The starting design is a 63-residue minibinder that lays two helices against a largely helical face of FlbT, a flagellar biosynthesis repressor from Hyphomicrobiales. All structures and outcomes here are model predictions, and none has been checked by experiment.

Target sequence: MALKVELKPGEKLLVGNCIITNSDQRTRLYIDGRAPILREKDILTSDTAKTPAKRIYLAVQLMYIEDDISVAKDEYFALINDFTTAVPSSIEIVSQINNEILTGQLYKALKAAQRLIEYEQELVSHVSNRG

Starting binder: MRRRKRESLLEFAIEQAEAIVRAYRRVRRSGDGGSEEEMESVLKAARNFMNSFELLLKQFDAQ

Computed backbone of the complex, before any changes:
């Protein structure tokens, strides 16, 4: 079954270990295969992953792109342990990320890591609340 | 190799279990001030881990 992807002008798409950059017109692609695929909005880099949750996401992203948890496992757990120590209420979301990794569902793990980013942003918003 | 991948997954599972234990201890250390909601989240995490670990072990047995 082919994956249908529509790209805006200039939009990037990660496919396998390659980045495709769309040109000046909207393009519709049908991708057949089992390579990792990420849309531009879902790609983090070391430059954009500036918060603890975003760093966790980046580690999971690397596992997904490489289809290999060992490439980031040690850093992932160092980050997760620090995060759960600082934010104990995150245990359920973190557990979900961990379970998806353990069962080989790395794209689902990445989506769960996105929820951790959203949770972190929610927490920062409460702390920054001016009343 | 299969042995390296298997070892990485087992190491991951051990780290996950340790994180759950730490979460449980943190909630207990809060004493009566710990919320039942927090403890329920820890227990849910433990249950989900046990289910996932069982699936992993079945994969190892299937080879």
């Amino acid at each position: 079954m082919a994956l249908k992807v529509e790209l805006k002008p200039g939009e990037k798409l990660l496919v396998g270990n390659c980045i495709i950059t769309n040109s000046d017109q909207r393009t519709r692609l049908y991708i057949d295969g089992r390579a990792p695929i990420l849309r531009e909005k879902d790609i983090l880099t070391s430059d954009t992953a500036k918060t603890p949750a975003k760093r966790i996401y980046l580690a999971v992203q690397l596992m997904y792109i490489e289809d290999d948890i060992s490439v980031a496992k040690d850093e992932y757990f160092a980050l997760i342990n620090d995060f759960t120590t600082a934010v104990p209420s995150s245990i359920e979301i973190v557990s979900q990320i961990n379970n998806e990794i353990l069962t080989g569902q790395l794209y689902k793990a990445l989506k769960a890591a996105q929820r951790l980013i959203e949770y972190e942003q929610e927490l920062v918003s409460h702390v920054s609340n001016r009343g | 190799m299969r042995r390296r991948k298997r070892e990485s997954l087992l190491e991951f599972a051990i780290e996950q279990a340790e994180a759950i234990v730490r979460a449980y201890r943190r909630v207990r250390r809060s004493g009566d001030g710990g919320s039942e909601e927090e403890m329920e989240s820890v227990l849910k995490a433990a249950r989900n881990f046990m289910n996932s670990f069982e699936l992993l072990l079945k994969q190892f047995d299937a080879q």

The binder's first helix runs from the target's Ile69 past Phe77 to Pro88, while its second lies along the target's Glu92, Asn99 and Leu102. Each trial mutates the template, meaning the best design so far, and is judged against it.

The first trial puts glutamate in place of Ala13, which rests on the target's Leu102, and phenylalanine in place of Gln16, which touches the target's Asn98 and hydrogen-bonds to Asn99. Consider this pair, which is predicted to worsen binding greatly. No reliable pose emerges. A charge beside leucine and the loss of a polar partner for asparagine are both plausible causes.

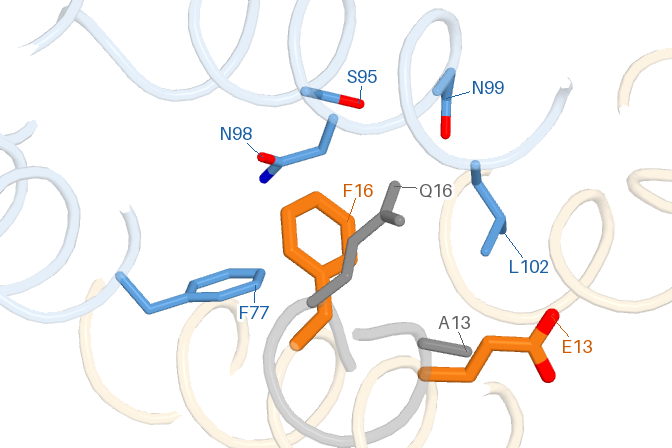
Glutamate 13 and phenylalanine 16, overlaid on the earlier pose near target Asn98, Asn99 and Leu102, with old side chains gray, new ones orange and target residues blue. Each close-up shows one of several predicted models, with close polar atoms joined by dashes; the discussion ignores those that don't recur across predictions.

Next come arginine in place of Ala13 and isoleucine in place of Phe49, both at positions touching the target's Leu102. For this variant, the modelled interface binds far worse, and its placement is uncertain. Arginine may crowd the leucine, or isoleucine may cover it less well than a ring does.

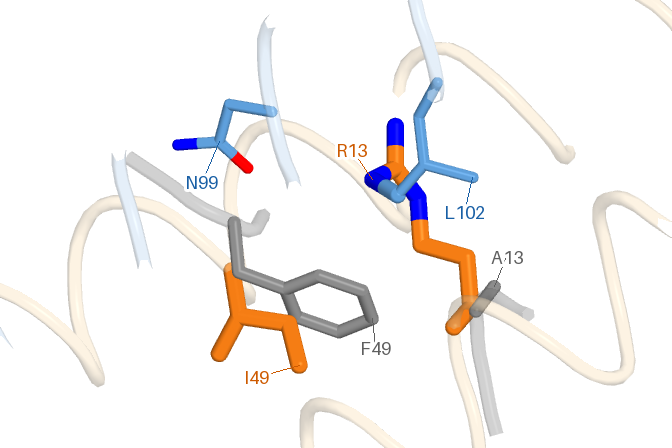
Arginine 13 and isoleucine 49 with target Asn99 and Leu102.

The binder's Ala45 only grazes the target's Ile91 and Ser95. With threonine in place of Ala45, the predicted hold on the target tightens. Threonine packs against both residues, although the binder's Ala23 loses its packing on Ile91. The slightly larger side chain probably fills a gap, offering a methyl group suited to isoleucine and a hydroxyl compatible with serine. Thr45 joins the template.

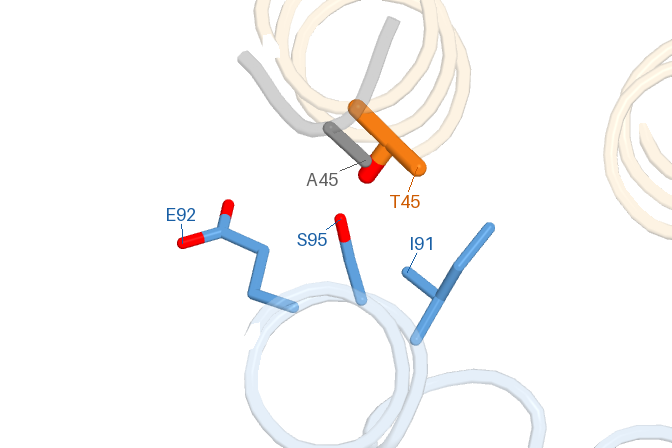
Threonine 45 with target Ile91, Glu92 and Ser95.

The binder's Glu11 forms a salt bridge with the target's Lys73, and its Phe12 nestles among Ile69, Lys73, Tyr76, Phe77, Asn98, Ile101 and Leu102. Consider lysine in place of Glu11 and isoleucine in place of Phe12, which together sharply weaken predicted binding. The model cannot place the binder confidently. Lysine would face a like charge and isoleucine would probably underfill the pocket, so either could be responsible.

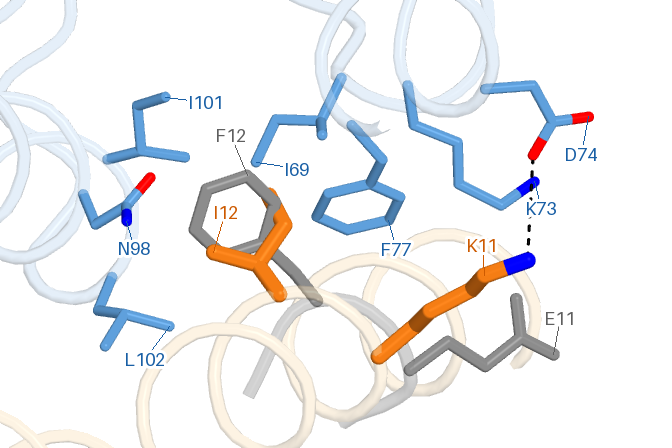
Lysine 11 and isoleucine 12 with target residues including Lys73, Phe77 and Ile101.

Tyrosine in place of Phe12 adds just a hydroxyl to the ring in that pocket. For this variant, the computed interface binds far worse. Tyrosine reaches the target's Met63 and hydrogen-bonds to the backbone of Ile69, but leaves Asn98 and Leu102. Accommodating the hydroxyl seems to shift the ring, at a cost the new bond does not repay.

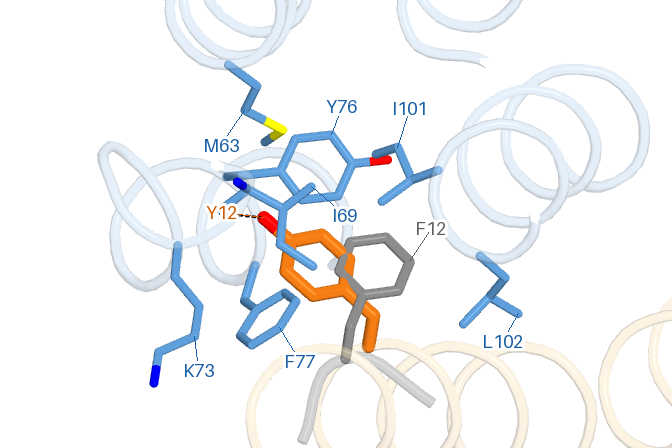
Tyrosine 12 with target residues including Met63, Ile69, Tyr76 and Leu102.

Glycine in place of Phe12 removes the pocket's occupant altogether. With this mutation, the predicted hold loosens greatly, and no dependable pose remains. An empty pocket is the likely reason, and glycine also tends to destabilize helices.

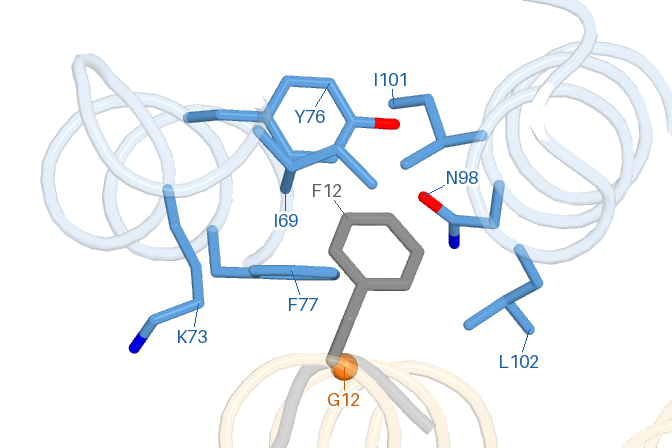
Glycine 12 with target residues including Tyr76, Phe77, Ile101 and Leu102.

The binder's Ser8 and Leu9 both lean on the target's Ile69. Consider asparagine in place of Ser8 and tyrosine in place of Leu9, which are predicted to improve binding. Both keep touching Ile69, and tyrosine also reaches Leu102. A ring spanning these hydrophobic residues is an appealing explanation, but the trial does not separate the mutations. Both are carried forward.

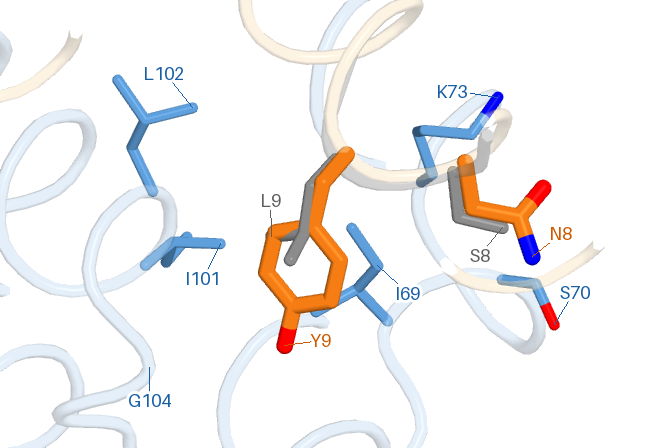
Asparagine 8 and tyrosine 9 with target residues including Ile69 and Leu102.

The next trial puts asparagine in place of Ala19, which scarcely meets the target's Asn81. For this variant, the modelled interface binds worse. Asparagine hydrogen-bonds to the target's Thr84, the binder's Ala23 regains Ile91, and its Gln16 trades the bond to Asn99 for bonds to Ser95 and Asn98. These contacts do not readily explain the decline, and the template stays.

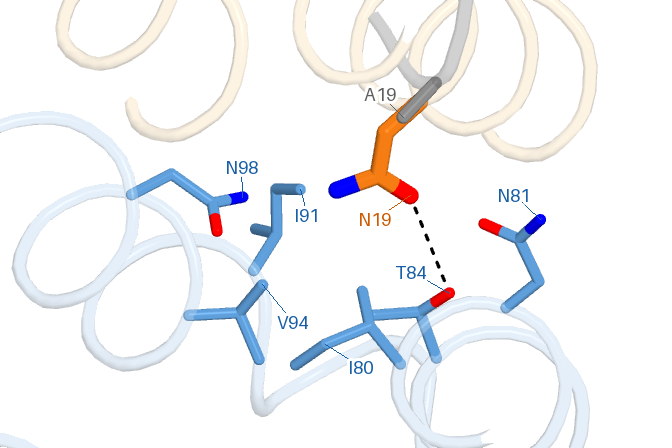
Asparagine 19 with target residues including Ile80, Asn81 and Thr84.

The binder's Ala23 now only brushes the target's Ile91, and its Leu43 has no consistent target contact. With asparagine in place of Ala23 and glutamate in place of Leu43, the predicted hold loosens drastically. The pose is too uncertain to read contacts from. Losing leucine might disturb the packing between the binder's own helices, though that is conjecture.

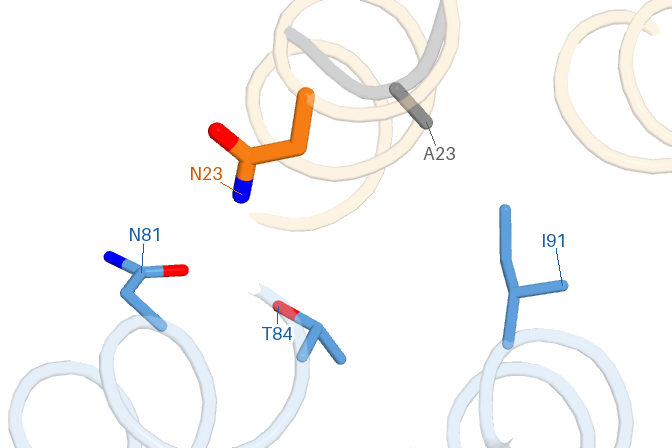
Asparagine 23, overlaid on the earlier pose, with target Asn81, Thr84 and Ile91.

In the template, Asn8 touches the target's Ile69 and Thr45 sits against Ser95. Consider alanine in place of both Asn8 and Thr45, which worsens predicted binding. Ala8 still meets Ile69 and the binder's Ala13 packs on Leu102, but Ala45 makes only glancing contact with Ile91 and Ser95. This fits the earlier gain from threonine, although position 8 may contribute too.

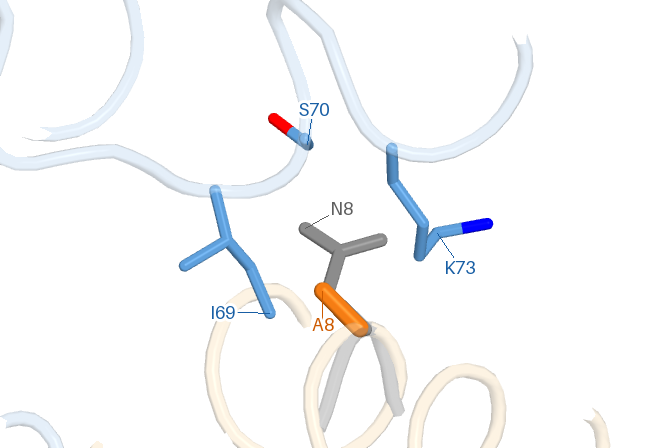
Alanine 8 with target Ile69, Ser70 and Lys73.

Threonine in place of Arg26 shortens a side chain that lies against the target's Pro88. For this variant, the interface is expected to bind worse. Threonine makes no lasting contact with the target, suggesting that this position needs arginine's reach.

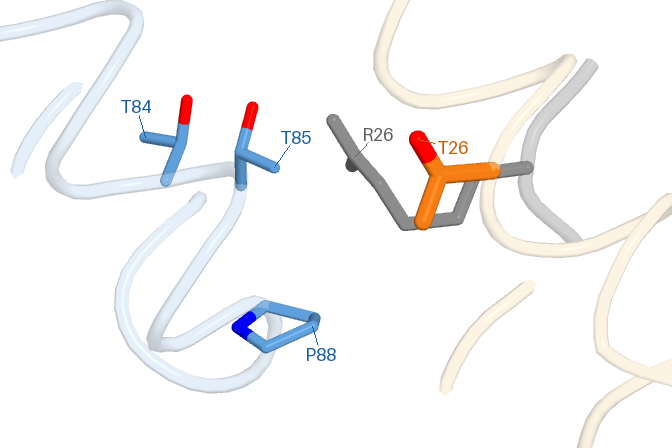
Threonine 26 with target Thr84, Thr85 and Pro88.

Another trial combines tyrosine in place of Phe12, the pocket residue, with leucine in place of Ala13, by now only lightly touching the target's Leu102. With this pair, the predicted hold loosens greatly, and the binder finds no convincing pose. Tyrosine alone was already very costly, so little can be concluded about leucine.

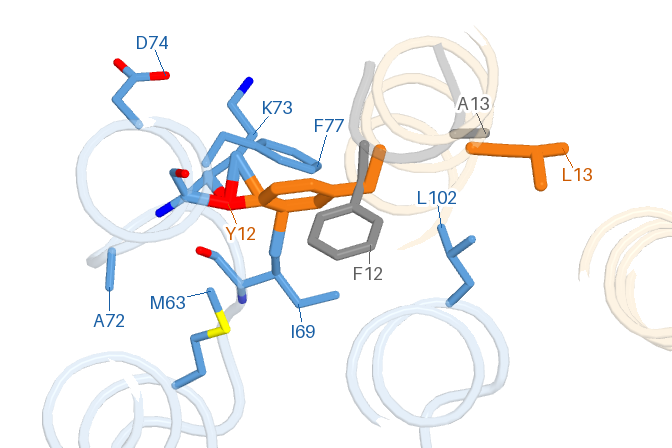
Tyrosine 12 and leucine 13 with target residues including Ile69, Phe77 and Leu102.

The binder's Leu56 packs against the target's Leu102, while its Gln59 skims Thr103. Consider asparagine in place of Leu56 and leucine in place of Gln59, which are predicted to make binding far worse. No trustworthy pose results. Losing hydrophobic cover over Leu102 is a likely cause, but neither mutation is tested alone.

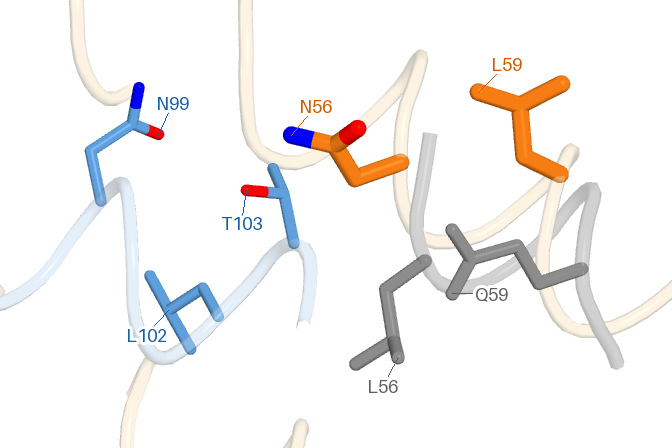
Asparagine 56 and leucine 59 with target Asn99, Leu102 and Thr103.

Methionine in place of Phe49 exchanges the ring on the target's Leu102 for a flexible chain. For this variant, the computed interface binds far worse. Methionine loses Leu102 and merely grazes Asn99. As the earlier isoleucine variant hinted, being hydrophobic seems insufficient here, and the ring's shape probably matters.

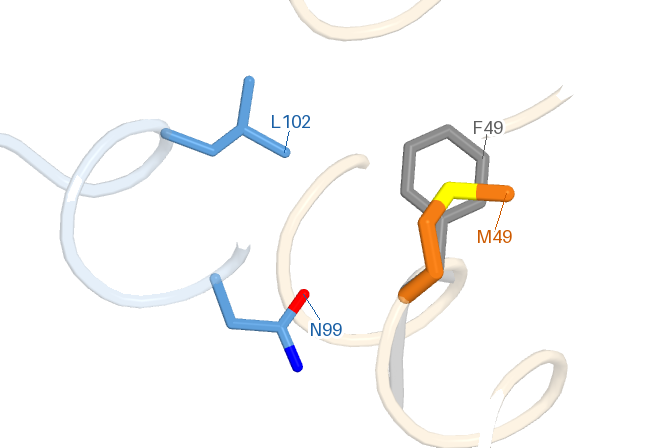
Methionine 49 with target Asn99 and Leu102.

The binder's Ala19 and Ala23 lie just within reach of the target's Asn81 and Ile91, respectively. With asparagine in place of both Ala19 and Ala23, the predicted hold tightens. Asn19 packs on the target's Ile80 and hydrogen-bonds to Asn81 and Thr84, while Asn23 only brushes Thr84 and Ile91. Elsewhere, the binder's Gln16 gains Phe77, its Val42 gains Ile91, and its Arg22 packs on Asn81 instead of hydrogen-bonding to it.

Since Asn19 alone fared worse on the same template, Asn23 may help seat it against this polar patch. The result also casts suspicion on Glu43 in the earlier pairing with Asn23. Both asparagines enter the template.

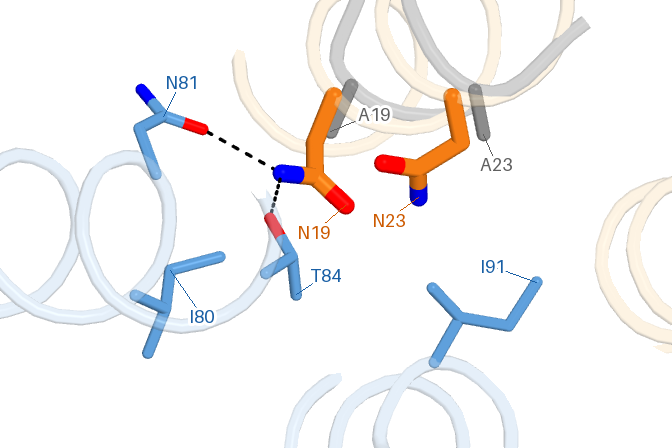
Asparagines 19 and 23 with target Ile80, Asn81, Thr84 and Ile91.

The binder's Glu15 rests on the target's Phe77, and its Lys44 both packs against Glu92 and forms a salt bridge with it. Consider aspartate in place of Glu15 and arginine in place of Lys44, which leave predicted binding about the same. Aspartate keeps Phe77 but sits near the like charge of the target's Asp74, while arginine retains the salt bridge. Preserving the charges and main partners probably explains the small effect, and the template is kept.

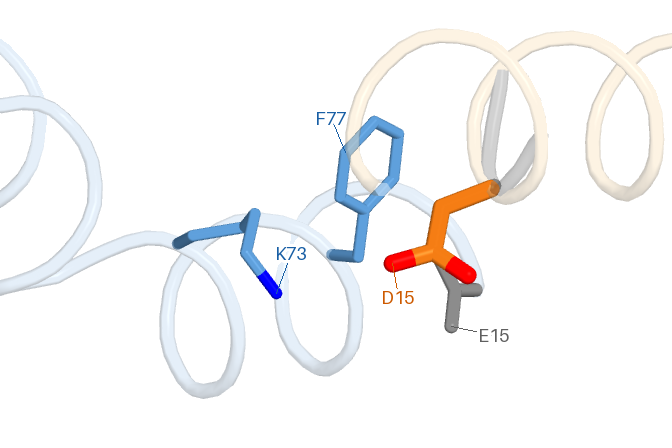
Aspartate 15 with target Lys73 and Phe77.

The best design overall carries Asn8, Tyr9, Asn19, Asn23 and Thr45. It has a confidently modelled interface and is predicted to bind far better than the starting design.

Final binder: MRRRKRENYLEFAIEQAENIVRNYRRVRRSGDGGSEEEMESVLKTARNFMNSFELLLKQFDAQ

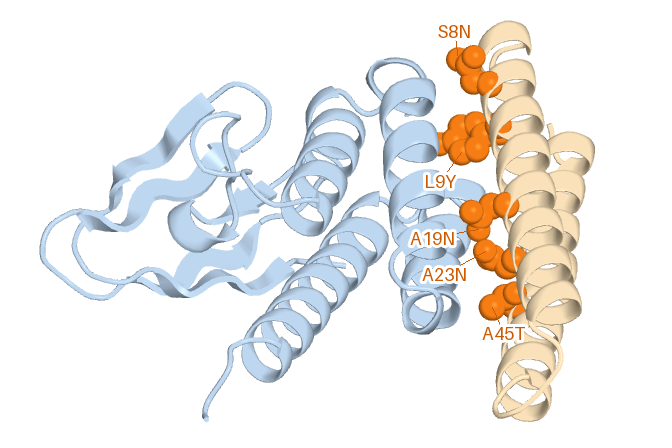
The final complex, with the target pale blue, the binder pale orange and side chains that differ from the start shown as orange spheres.

The predictions favor a binder that fills the target's pocket around Tyr76, Phe77 and Ile101 with Phe12 and covers Leu102 with Phe49, probably helped by Leu56 and by Tyr9, which arrived with Asn8. They also favor threonine at binder position 45 against Ile91 and Ser95, a long side chain at 26 to reach Pro88, and asparagines together at 19 and 23 near Asn81 and Thr84. The best design keeps Gln16 beside the target's Asn99, an acid at 11 facing Lys73 and a base at 44 facing Glu92, though none of these is tested alone.

The same predictions argue against shrinking Phe12 or adding a hydroxyl to it, giving up the ring at 49, and introducing Asn19 by itself. More tentatively, since the evidence comes from paired mutations, they discourage large or charged residues at 13 and polar replacements for Leu43 and Leu56.